Q: The target is a bacterial polyketide cyclase: MDAVLTPIAELDAELNQMILEGRALEAFEKFYADSCVMMDQGFEPWEGKELNRQREEDFFSKITDFRAGELKESAVGDDVTFSIWHFDYTHAEWGDVKYDQVAVRHWKDGKIVLERFYKG

The starting antibody Fv, numbered sequentially along each chain, is: VH: EVQLVQSGAEVKKPGASVKVSCKASGYTFTVYYIHWVRQAPGQGLEWIGGIIAYKGKKVYRRKFQGRVTMTADTSTSTVYMELSSLRSEDTAVYYCARSGSFYAFEVWGQGTLVTVSS VL: DVQVTQSPSSLSASVGDRVTITCRSSQSLVDTLGDNELSWYLHKPGKAPQLLIYEASNRASGVPDRFSGSGSGTDFTLTISSLQPEDFATYYCMQSKDIKPTFGQGTKVEIK

The predicted pose of the binder on its target:
Amino acid sequence: MDAVLTPIAELDAELNQMILEGRALEAFEKFYADSCVMMDQGFEPWEGKELNRQREEDFFSKITDFRAGELKESAVGDDVTFSIWHFDYTHAEWGDVKYDQVAVRHWKDGKIVLERFYKG
Amino acid sequence: EVQLVQSGAEVKKPGASVKVSCKASGYTFTVYYIHWVRQAPGQGLEWIGGIIAYKGKKVYRRKFQGRVTMTADTSTSTVYMELSSLRSEDTAVYYCARSGSFYAFEVWGQGTLVTVSS
Amino acid sequence: DVQVTQSPSSLSASVGDRVTITCRSSQSLVDTLGDNELSWYLHKPGKAPQLLIYEASNRASGVPDRFSGSGSGTDFTLTISSLQPEDFATYYCMQSKDIKPTFGQGTKVEIK
């Protein structure tokens, strides 16, 4: 039996808005399933919310100068959402970093179960 | 253990500014909002604004826009709230608080009494 | 602008009494996941506020089970099932549906 759920377009929009507000970790807690998997090009998948929480916290804790985080475009499919972001920041381990990124989010029962990142 | 420790009491004259500090420990400082809330004598709690350090983002209640400035020093895990052009009605206890994964203020500083008197 | 209003502004009660405090919001506090973004705080003079209830009905860690929250949408209630001496304080609801939270005006619970 499926519960009546908010359309993923609305969930994804709230998630992106929270990121724009600087509430990325709160959004992670709110919208990601306990079983969530995150993937980036060239790396093995990171499985589970606990591991990915630690990875998210580590990432943000090492930002030393944040210059831009802009949502450029988004699209919604049946169980998947797409967001194109522009990021510009300095990271303690990586130095100055500037790129566009596509985040591909797979939703199930109102939560993200898989997120994949692509750079171009 | 998550803790927020605030600077000591201040006495100021009308027209002056006050800068209150809130030192955070026990969690990753830069990645959660720290908020400021005050209570004037005989009044309720009043939200002033919040800051999140990694992004440098600040949000202020409209009433305080133009008089309040919030800053963060990541090297000391400390946020500051500066309130300018003080008036007697700014006499209050000022609290910092951290919002977390429950969308509520889970941890509070001990409070800082600011007295504005002529 | 989301406003929250508490009732009553004050009340007198004895130890052992059941106490009920209401909070009404000018807008629905239900978020996209169906959670109600309303919290309750206890505040005593000279002490920091203390979180009691989050998301309308969940007790915060270490909060005694005599405190309970209920309600949804725009109407919320804090109940203290059997008032204890340490419960004489001022209680606040707070909406946090967006980035700019708002407190109610407070309810002072005084010893009769």
């Amino acid at each position: 039996m499926d519960a009546v759920l908010t359309p993923i377009a609305e969930l994804d929009a709230e998630l992106n808005q929270m990121i724009l507000e600087g509430r990325a970790l709160e959004a992670f807690e709110k919208f990601y399933a306990d079983s969530c998997v995150m993937m980036d090009q060239g790396f093995e998948p990171w499985e589970g919310k606990e591991l990915n929480r630690q990875r998210e916290e580590d990432f943000f804790s090492k930002i030393t100068d944040f210059r831009a985080g802009e949502l450029k475009e988004s699209a919604v499919g049946d169980d998947v959402t797409f967001s194109i972001w522009h990021f510009d920041y300095t990271h303690a381990e990586w130095g100055d970093v500037k790129y566009d990124q596509v985040a591909v989010r797979h939703w199930k029962d109102g939560k993200i179960v898989l997120e994949r990142f692509y750079k171009g | 253990e998550v803790q927020l420790v605030q600077s000591g009491a201040e006495v100021k004259k009308p027209g002056a500014s006050v800068k209150v500090s809130c030192k955070a420990s026990g969690y990753t400082f830069t990645v959660y909002y720290i908020h400021w809330v005050r209570q004037a004598p005989g009044q309720g709690l009043e939200w002033i604004g919040g800051i999140i350090a990694y992004k440098g983002k600040k949000v202020y209640r409209r009433k305080f826009q133009g008089r309040v400035t919030m800053t963060a020093d990541t090297s000391t895990s400390t946020v500051y709230m500066e309130l300018s052009s003080l008036r007697s009605e700014d006499t209050a206890v000022y609290y910092c608080a951290r919002s977390g994964s429950f969308y509520a203020f889970e941890v509070w500083g001990q409070g800082t009494l600011v007295t504005v008197s002529s | 602008d989301v406003q929250v209003t508490q009732s009553p502004s004050s009340l007198s009660a004895s130890v052992g009494d059941r106490v009920t405090i209401t909070c009404r919001s000018s807008q629905s506090l239900v978020d996209t996941l169906g959670d109600n973004e309303l919290s309750w705080y206890l505040h005593k003079p000279g002490k920091a506020p203390q979180l009691l209830i989050y998301e309308a009905s969940n007790r915060a860690s270490g909060v005694p089970d005599r405190f309970s929250g209920s309600g949804s949408g725009t109407d919320f209630t804090l109940t203290i099932s059997s008032l204890q001496p340490e419960d004489f304080a001022t209680y606040y609801c707070m909406q946090s549906k967006d980035i700019k939270p708002t407190f109610g005006q407070g309810t002072k619970v005084e010893i009769k």

All structures and binding effects here are computed, not measured, and may be mistaken.

What does heavy Y103F + light T32Y do?

A: It is predicted to weaken binding, so the starting design stays. Heavy Tyr103 originally rests against target Met18, Glu26 and Lys30, while light Thr32 hydrogen-bonds to target Thr6 and Glu14. The mutant has no reliable pose, so contacts cannot show which mutation matters.

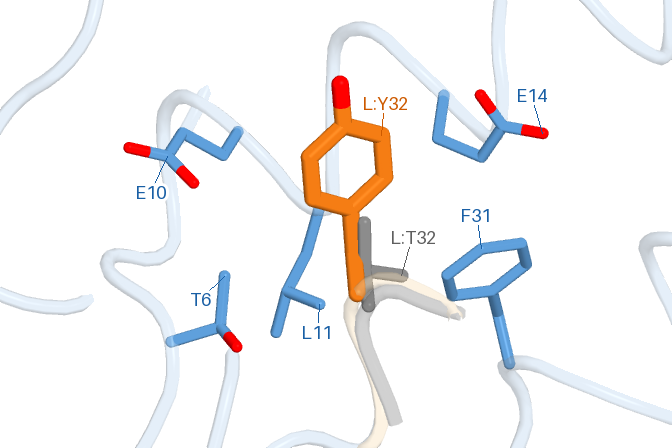
Light T32Y, with the old side chain gray, the new one orange, and target residues including Thr6 and Glu14 blue. Here and below, any dashes link polar atoms that lie close in one sampled model; the text follows the consensus of the predictions, so the two can differ.

Q: What about heavy S99R + heavy S101L + light K97R?

A: This is computed to be favorable and becomes the best design so far. Heavy Arg99 replaces serine's hydrogen bond to target Glu26 with a salt bridge, despite lying near the positive target Arg23. Heavy Leu101 covers target Leu25, Glu26 and Glu29, where serine reached only Glu29. Light Arg97 pairs with target Glu14, whereas lysine had no steady contact. Light Asp35 and Glu55 also gain salt bridges to target Lys30. Longer reach and complementary charge plausibly help, but no mutation is isolated.

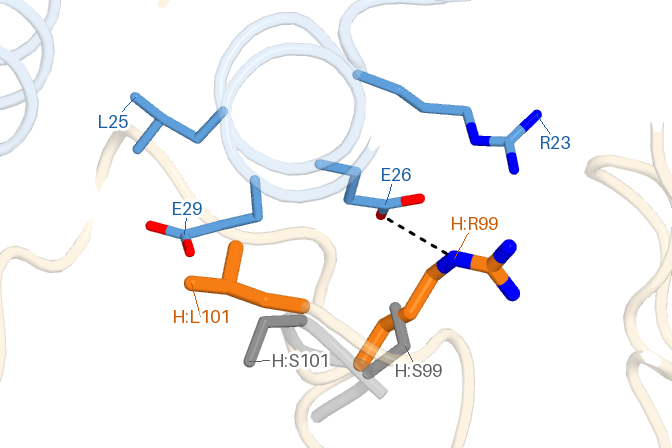
Heavy S99R and S101L beside target Arg23, Leu25, Glu26 and Glu29.

Q: How does heavy Y33N + light T32Y fare?

A: It is predicted to weaken binding greatly and is dropped. It replaces heavy Tyr33, which hydrogen-bonds to the backbone of target Glu21, and light Thr32, which bonds to target Thr6 and Glu14. Asparagine may be too short to keep the first bond, though the new pose is too uncertain to tell.

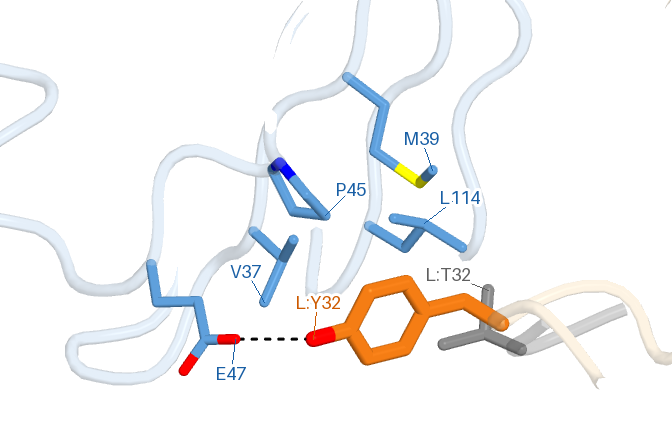
Light T32Y, with the old binder overlaid on the new pose, near target Val37, Met39 and Pro45.

Q: And heavy L101S + light R97Y?

A: The pair is computed to be strongly unfavorable, so neither is kept. It removes the leucine lying across target Leu25, Glu26 and Glu29, along with the arginine paired with target Glu14. Those losses are a plausible cause, but the mutant cannot be placed with confidence.

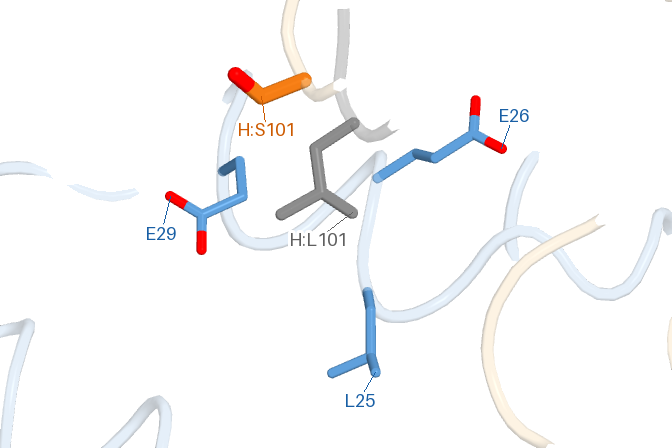
Heavy L101S beside target Leu25, Glu26 and Glu29.

Q: What happens with heavy T28W + heavy V31W?

A: Predicted binding weakens sharply, and the best design so far stands. Heavy Thr28 hydrogen-bonds to target Glu57, and heavy Val31 fits against target Leu25, Phe60 and Ser61. Two tryptophans may overcrowd this patch, although no trustworthy pose confirms that.

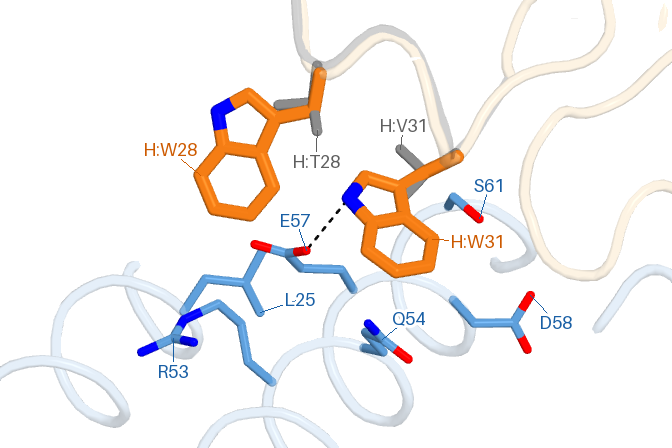
Heavy T28W and V31W, with the old binder overlaid on the new pose, near target Leu25, Glu57 and Ser61.

Q: What comes of heavy Y33N + light T32S?

A: This round is computed to be highly unfavorable and is discarded. Serine keeps a hydroxyl that could still bond to target Glu14, so suspicion falls on losing heavy Tyr33's bond to target Glu21. That remains an inference, as the mutations come together and the pose is unresolved.

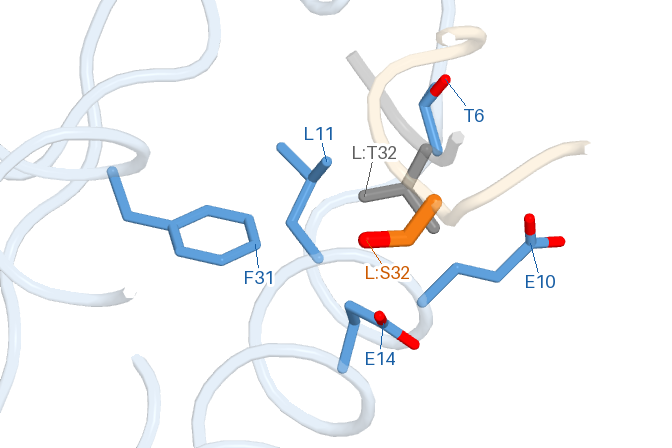
Light T32S beside target Thr6, Leu11 and Glu14.

Q: How about heavy K55I + heavy F102L?

A: It is predicted to strengthen binding, and both are carried forward. Heavy Lys55 hydrogen-bonded to the backbone of target Ile19 and Leu20 and touched target Phe66. Isoleucine gives up those bonds and sits against target Gly22 and Phe66, while heavy Tyr54 also gains contact with Gly22. A nonpolar side chain may suit this aromatic neighborhood better than a charge. Heavy position 102 has no steady target contact either way, but could contribute indirectly.

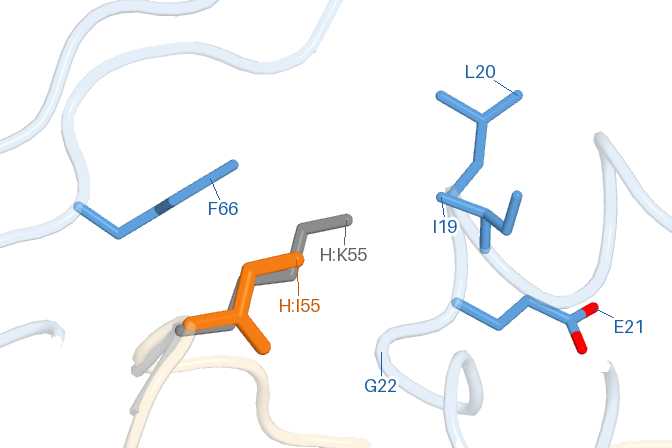
Heavy K55I beside target Ile19, Leu20, Gly22 and Phe66.

Q: What does heavy I52L + light L33T do?

A: Predicted binding is about the same, so neither is adopted. Heavy Leu52 meets target Gly22 as isoleucine did, though heavy Tyr54 and Ile55 lose it. Light Thr33 keeps target Lys30 and Phe31 but lets go of Leu11, which light Thr32 picks up. The shifts may roughly cancel.

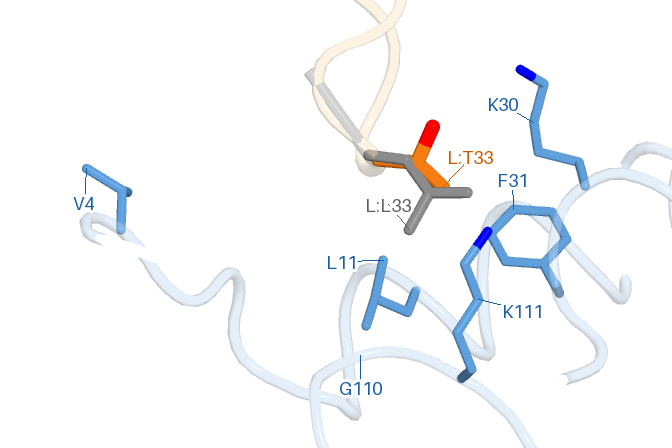
Light L33T beside target Leu11, Lys30 and Phe31.

Q: And light I99L alone?

A: It is computed to be roughly neutral and is not retained. Leucine keeps the contact with target Glu21 and adds target Arg23, while light Thr32 loses its backbone hydrogen bond to target Glu14.

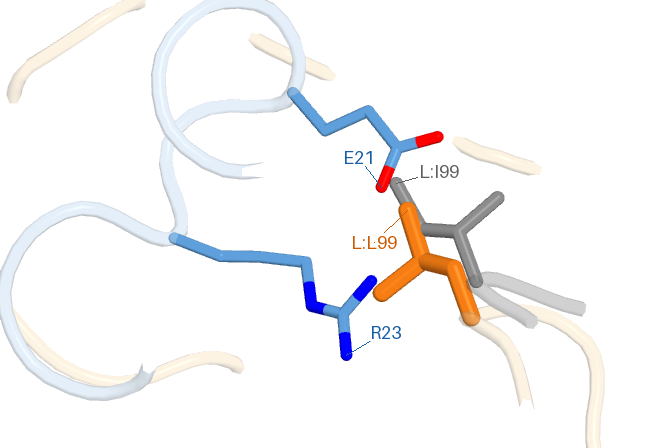
Light I99L beside target Glu21 and Arg23.

Q: What about light T32H + light R97H + light I99K?

A: Together they are predicted to weaken binding substantially and are rejected. Light His32 still hydrogen-bonds to target Thr6 and Glu14, though the backbone bond to Glu14 goes, and light Lys99 gains a salt bridge to target Glu21. Light His97, shorter than arginine and mostly uncharged, loses the salt bridge to target Glu14, which may outweigh that gain.

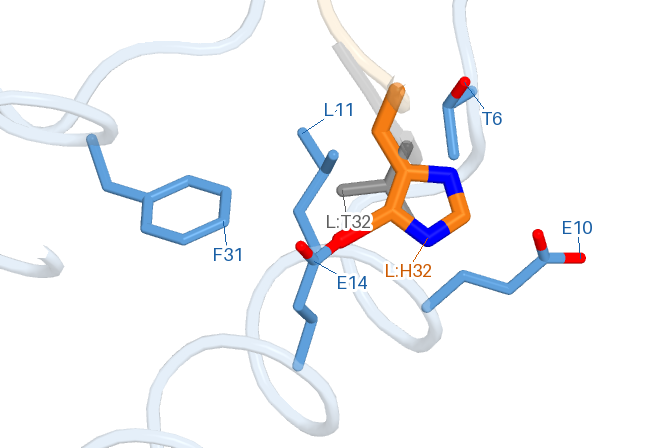
Light T32H beside target Thr6, Leu11 and Glu14.

Q: How does heavy K57R + light I99L turn out?

A: It is computed to be favorable and becomes the best design so far. Heavy Arg57 stays against target Glu21 and adds a hydrogen bond to the backbone of target Leu20, while light Leu99 again reaches target Arg23. Since light I99L alone was neutral, the arginine appears responsible, alone or in combination. Its new bond is missing from later models, making that explanation tentative.

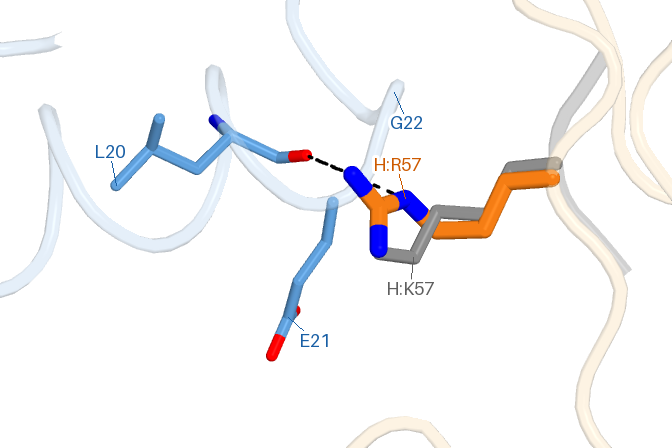
Heavy K57R beside target Leu20, Glu21 and Gly22.

Q: What does heavy Y103G do?

A: The mutation is predicted to strengthen binding and is kept. Tyrosine lay against target Met18, Glu26 and Lys30, whereas glycine only grazes Glu26. Heavy Arg99 now nestles against target Glu26 as well as pairing with its charge. Removing the ring may relieve crowding or let the loop settle, but the contacts alone do not explain the gain.

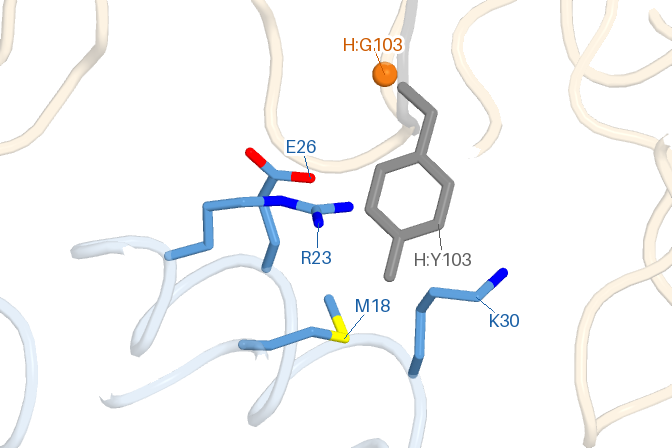
Heavy Y103G beside target Met18, Glu26 and Lys30.

Q: And heavy R57D + heavy R99Y + light T32K?

A: The computed effect is strongly unfavorable, so the set is dropped. Heavy Asp57 largely loses touch with target Glu21, whose negative charge may repel it. Heavy Tyr99 forfeits the salt bridge to target Glu26, and light Glu55 loses its bridge to target Lys30. Light Lys32 pairs with target Glu10 but gives up the hydrogen bonds to target Glu14.

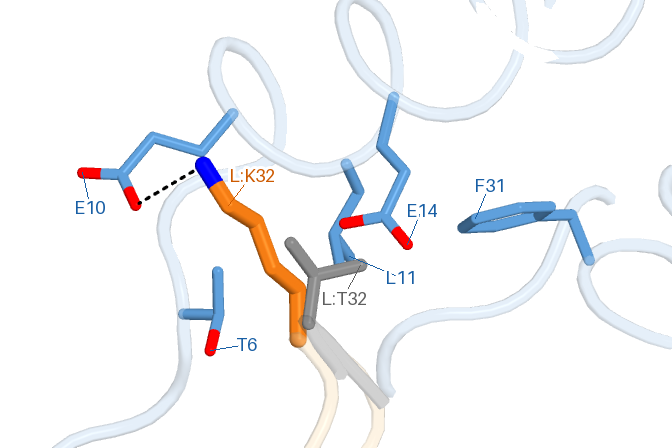
Light T32K beside target Thr6, Glu10 and Glu14.

Q: What follows from heavy R57K + heavy L101S + light T32S?

A: Binding is predicted to weaken, and the best design so far is unchanged. Heavy Lys57 still touches target Glu21, and light Ser32 preserves threonine's hydrogen bonds. Heavy Ser101 loses target Leu25 and Glu26, and heavy Thr28 parts from target Glu57. Reduced packing is a plausible cause, though reversing heavy K57R may also cost something.

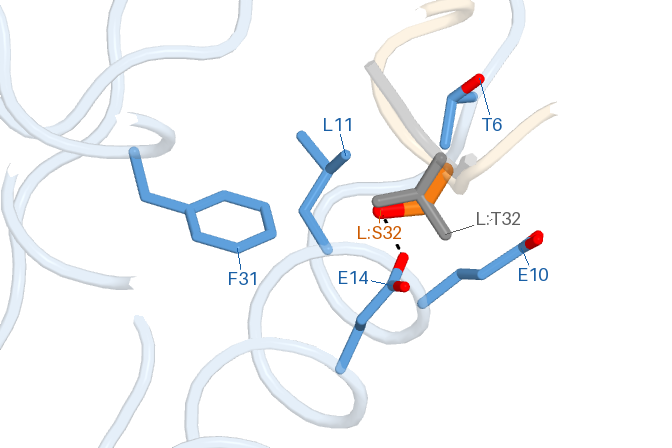
Light T32S among target Thr6, Glu10, Leu11 and Glu14.

Q: How about light L33I + light D98G?

A: Predicted binding hardly changes, and neither is kept. Light Ile33 holds target Lys30 and Phe31 but loses Leu11, while light position 98 only brushes target Arg23 either way. Light Asp35 and Glu55 lose their salt bridges to target Lys30 as light Asp31 gains packing there. The contacts do not clearly explain why this costs so little.

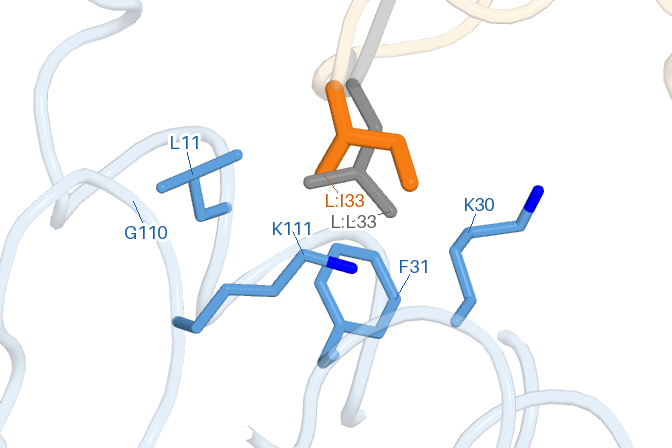
Light L33I beside target Leu11, Lys30 and Phe31.

Q: Which design is best overall?

A: It carries heavy K55I + K57R + S99R + S101L + F102L + Y103G and light K97R + I99L. Its interface is confidently modelled, and it is predicted to bind far more strongly than the start: VH: EVQLVQSGAEVKKPGASVKVSCKASGYTFTVYYIHWVRQAPGQGLEWIGGIIAYIGRKVYRRKFQGRVTMTADTSTSTVYMELSSLRSEDTAVYYCARRGLLGAFEVWGQGTLVTVSS VL: DVQVTQSPSSLSASVGDRVTITCRSSQSLVDTLGDNELSWYLHKPGKAPQLLIYEASNRASGVPDRFSGSGSGTDFTLTISSLQPEDFATYYCMQSRDLKPTFGQGTKVEIK

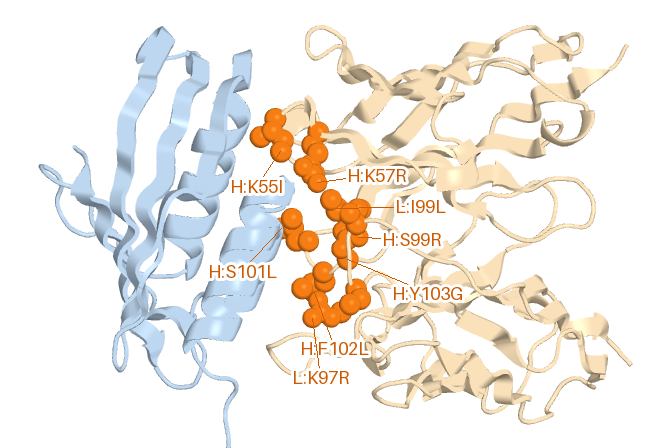
The final complex, with the target pale blue, the binder pale orange and side chains that differ from the start as orange spheres.

Q: What does this target want from a binder?

A: The predictions favor arginines facing its glutamates: heavy Arg99 at target Glu26, light Arg97 at target Glu14 and heavy Arg57 at target Glu21. Light Asp31, Asp35, Glu37 and Glu55 surround target Lys30, though not all those bridges seem essential.

They also favor nonpolar cover, with heavy Leu101 and Val31 on target Leu25, heavy Tyr54 and Ile55 around target Gly22, Phe60 and Phe66, and light Leu33 on target Phe31. Heavy Tyr33 and light Thr32 supply hydrogen bonds, and glycine is preferred to tyrosine at heavy 103. Heavy 52 and light 33 and 99 tolerate modest swaps.

The predictions disfavor tryptophans at heavy 28 and 31, asparagine at heavy 33, serine at heavy 101, large residues at light 32 and replacing those arginines. Each of these warnings comes from combined mutations, so the individual costs remain uncertain.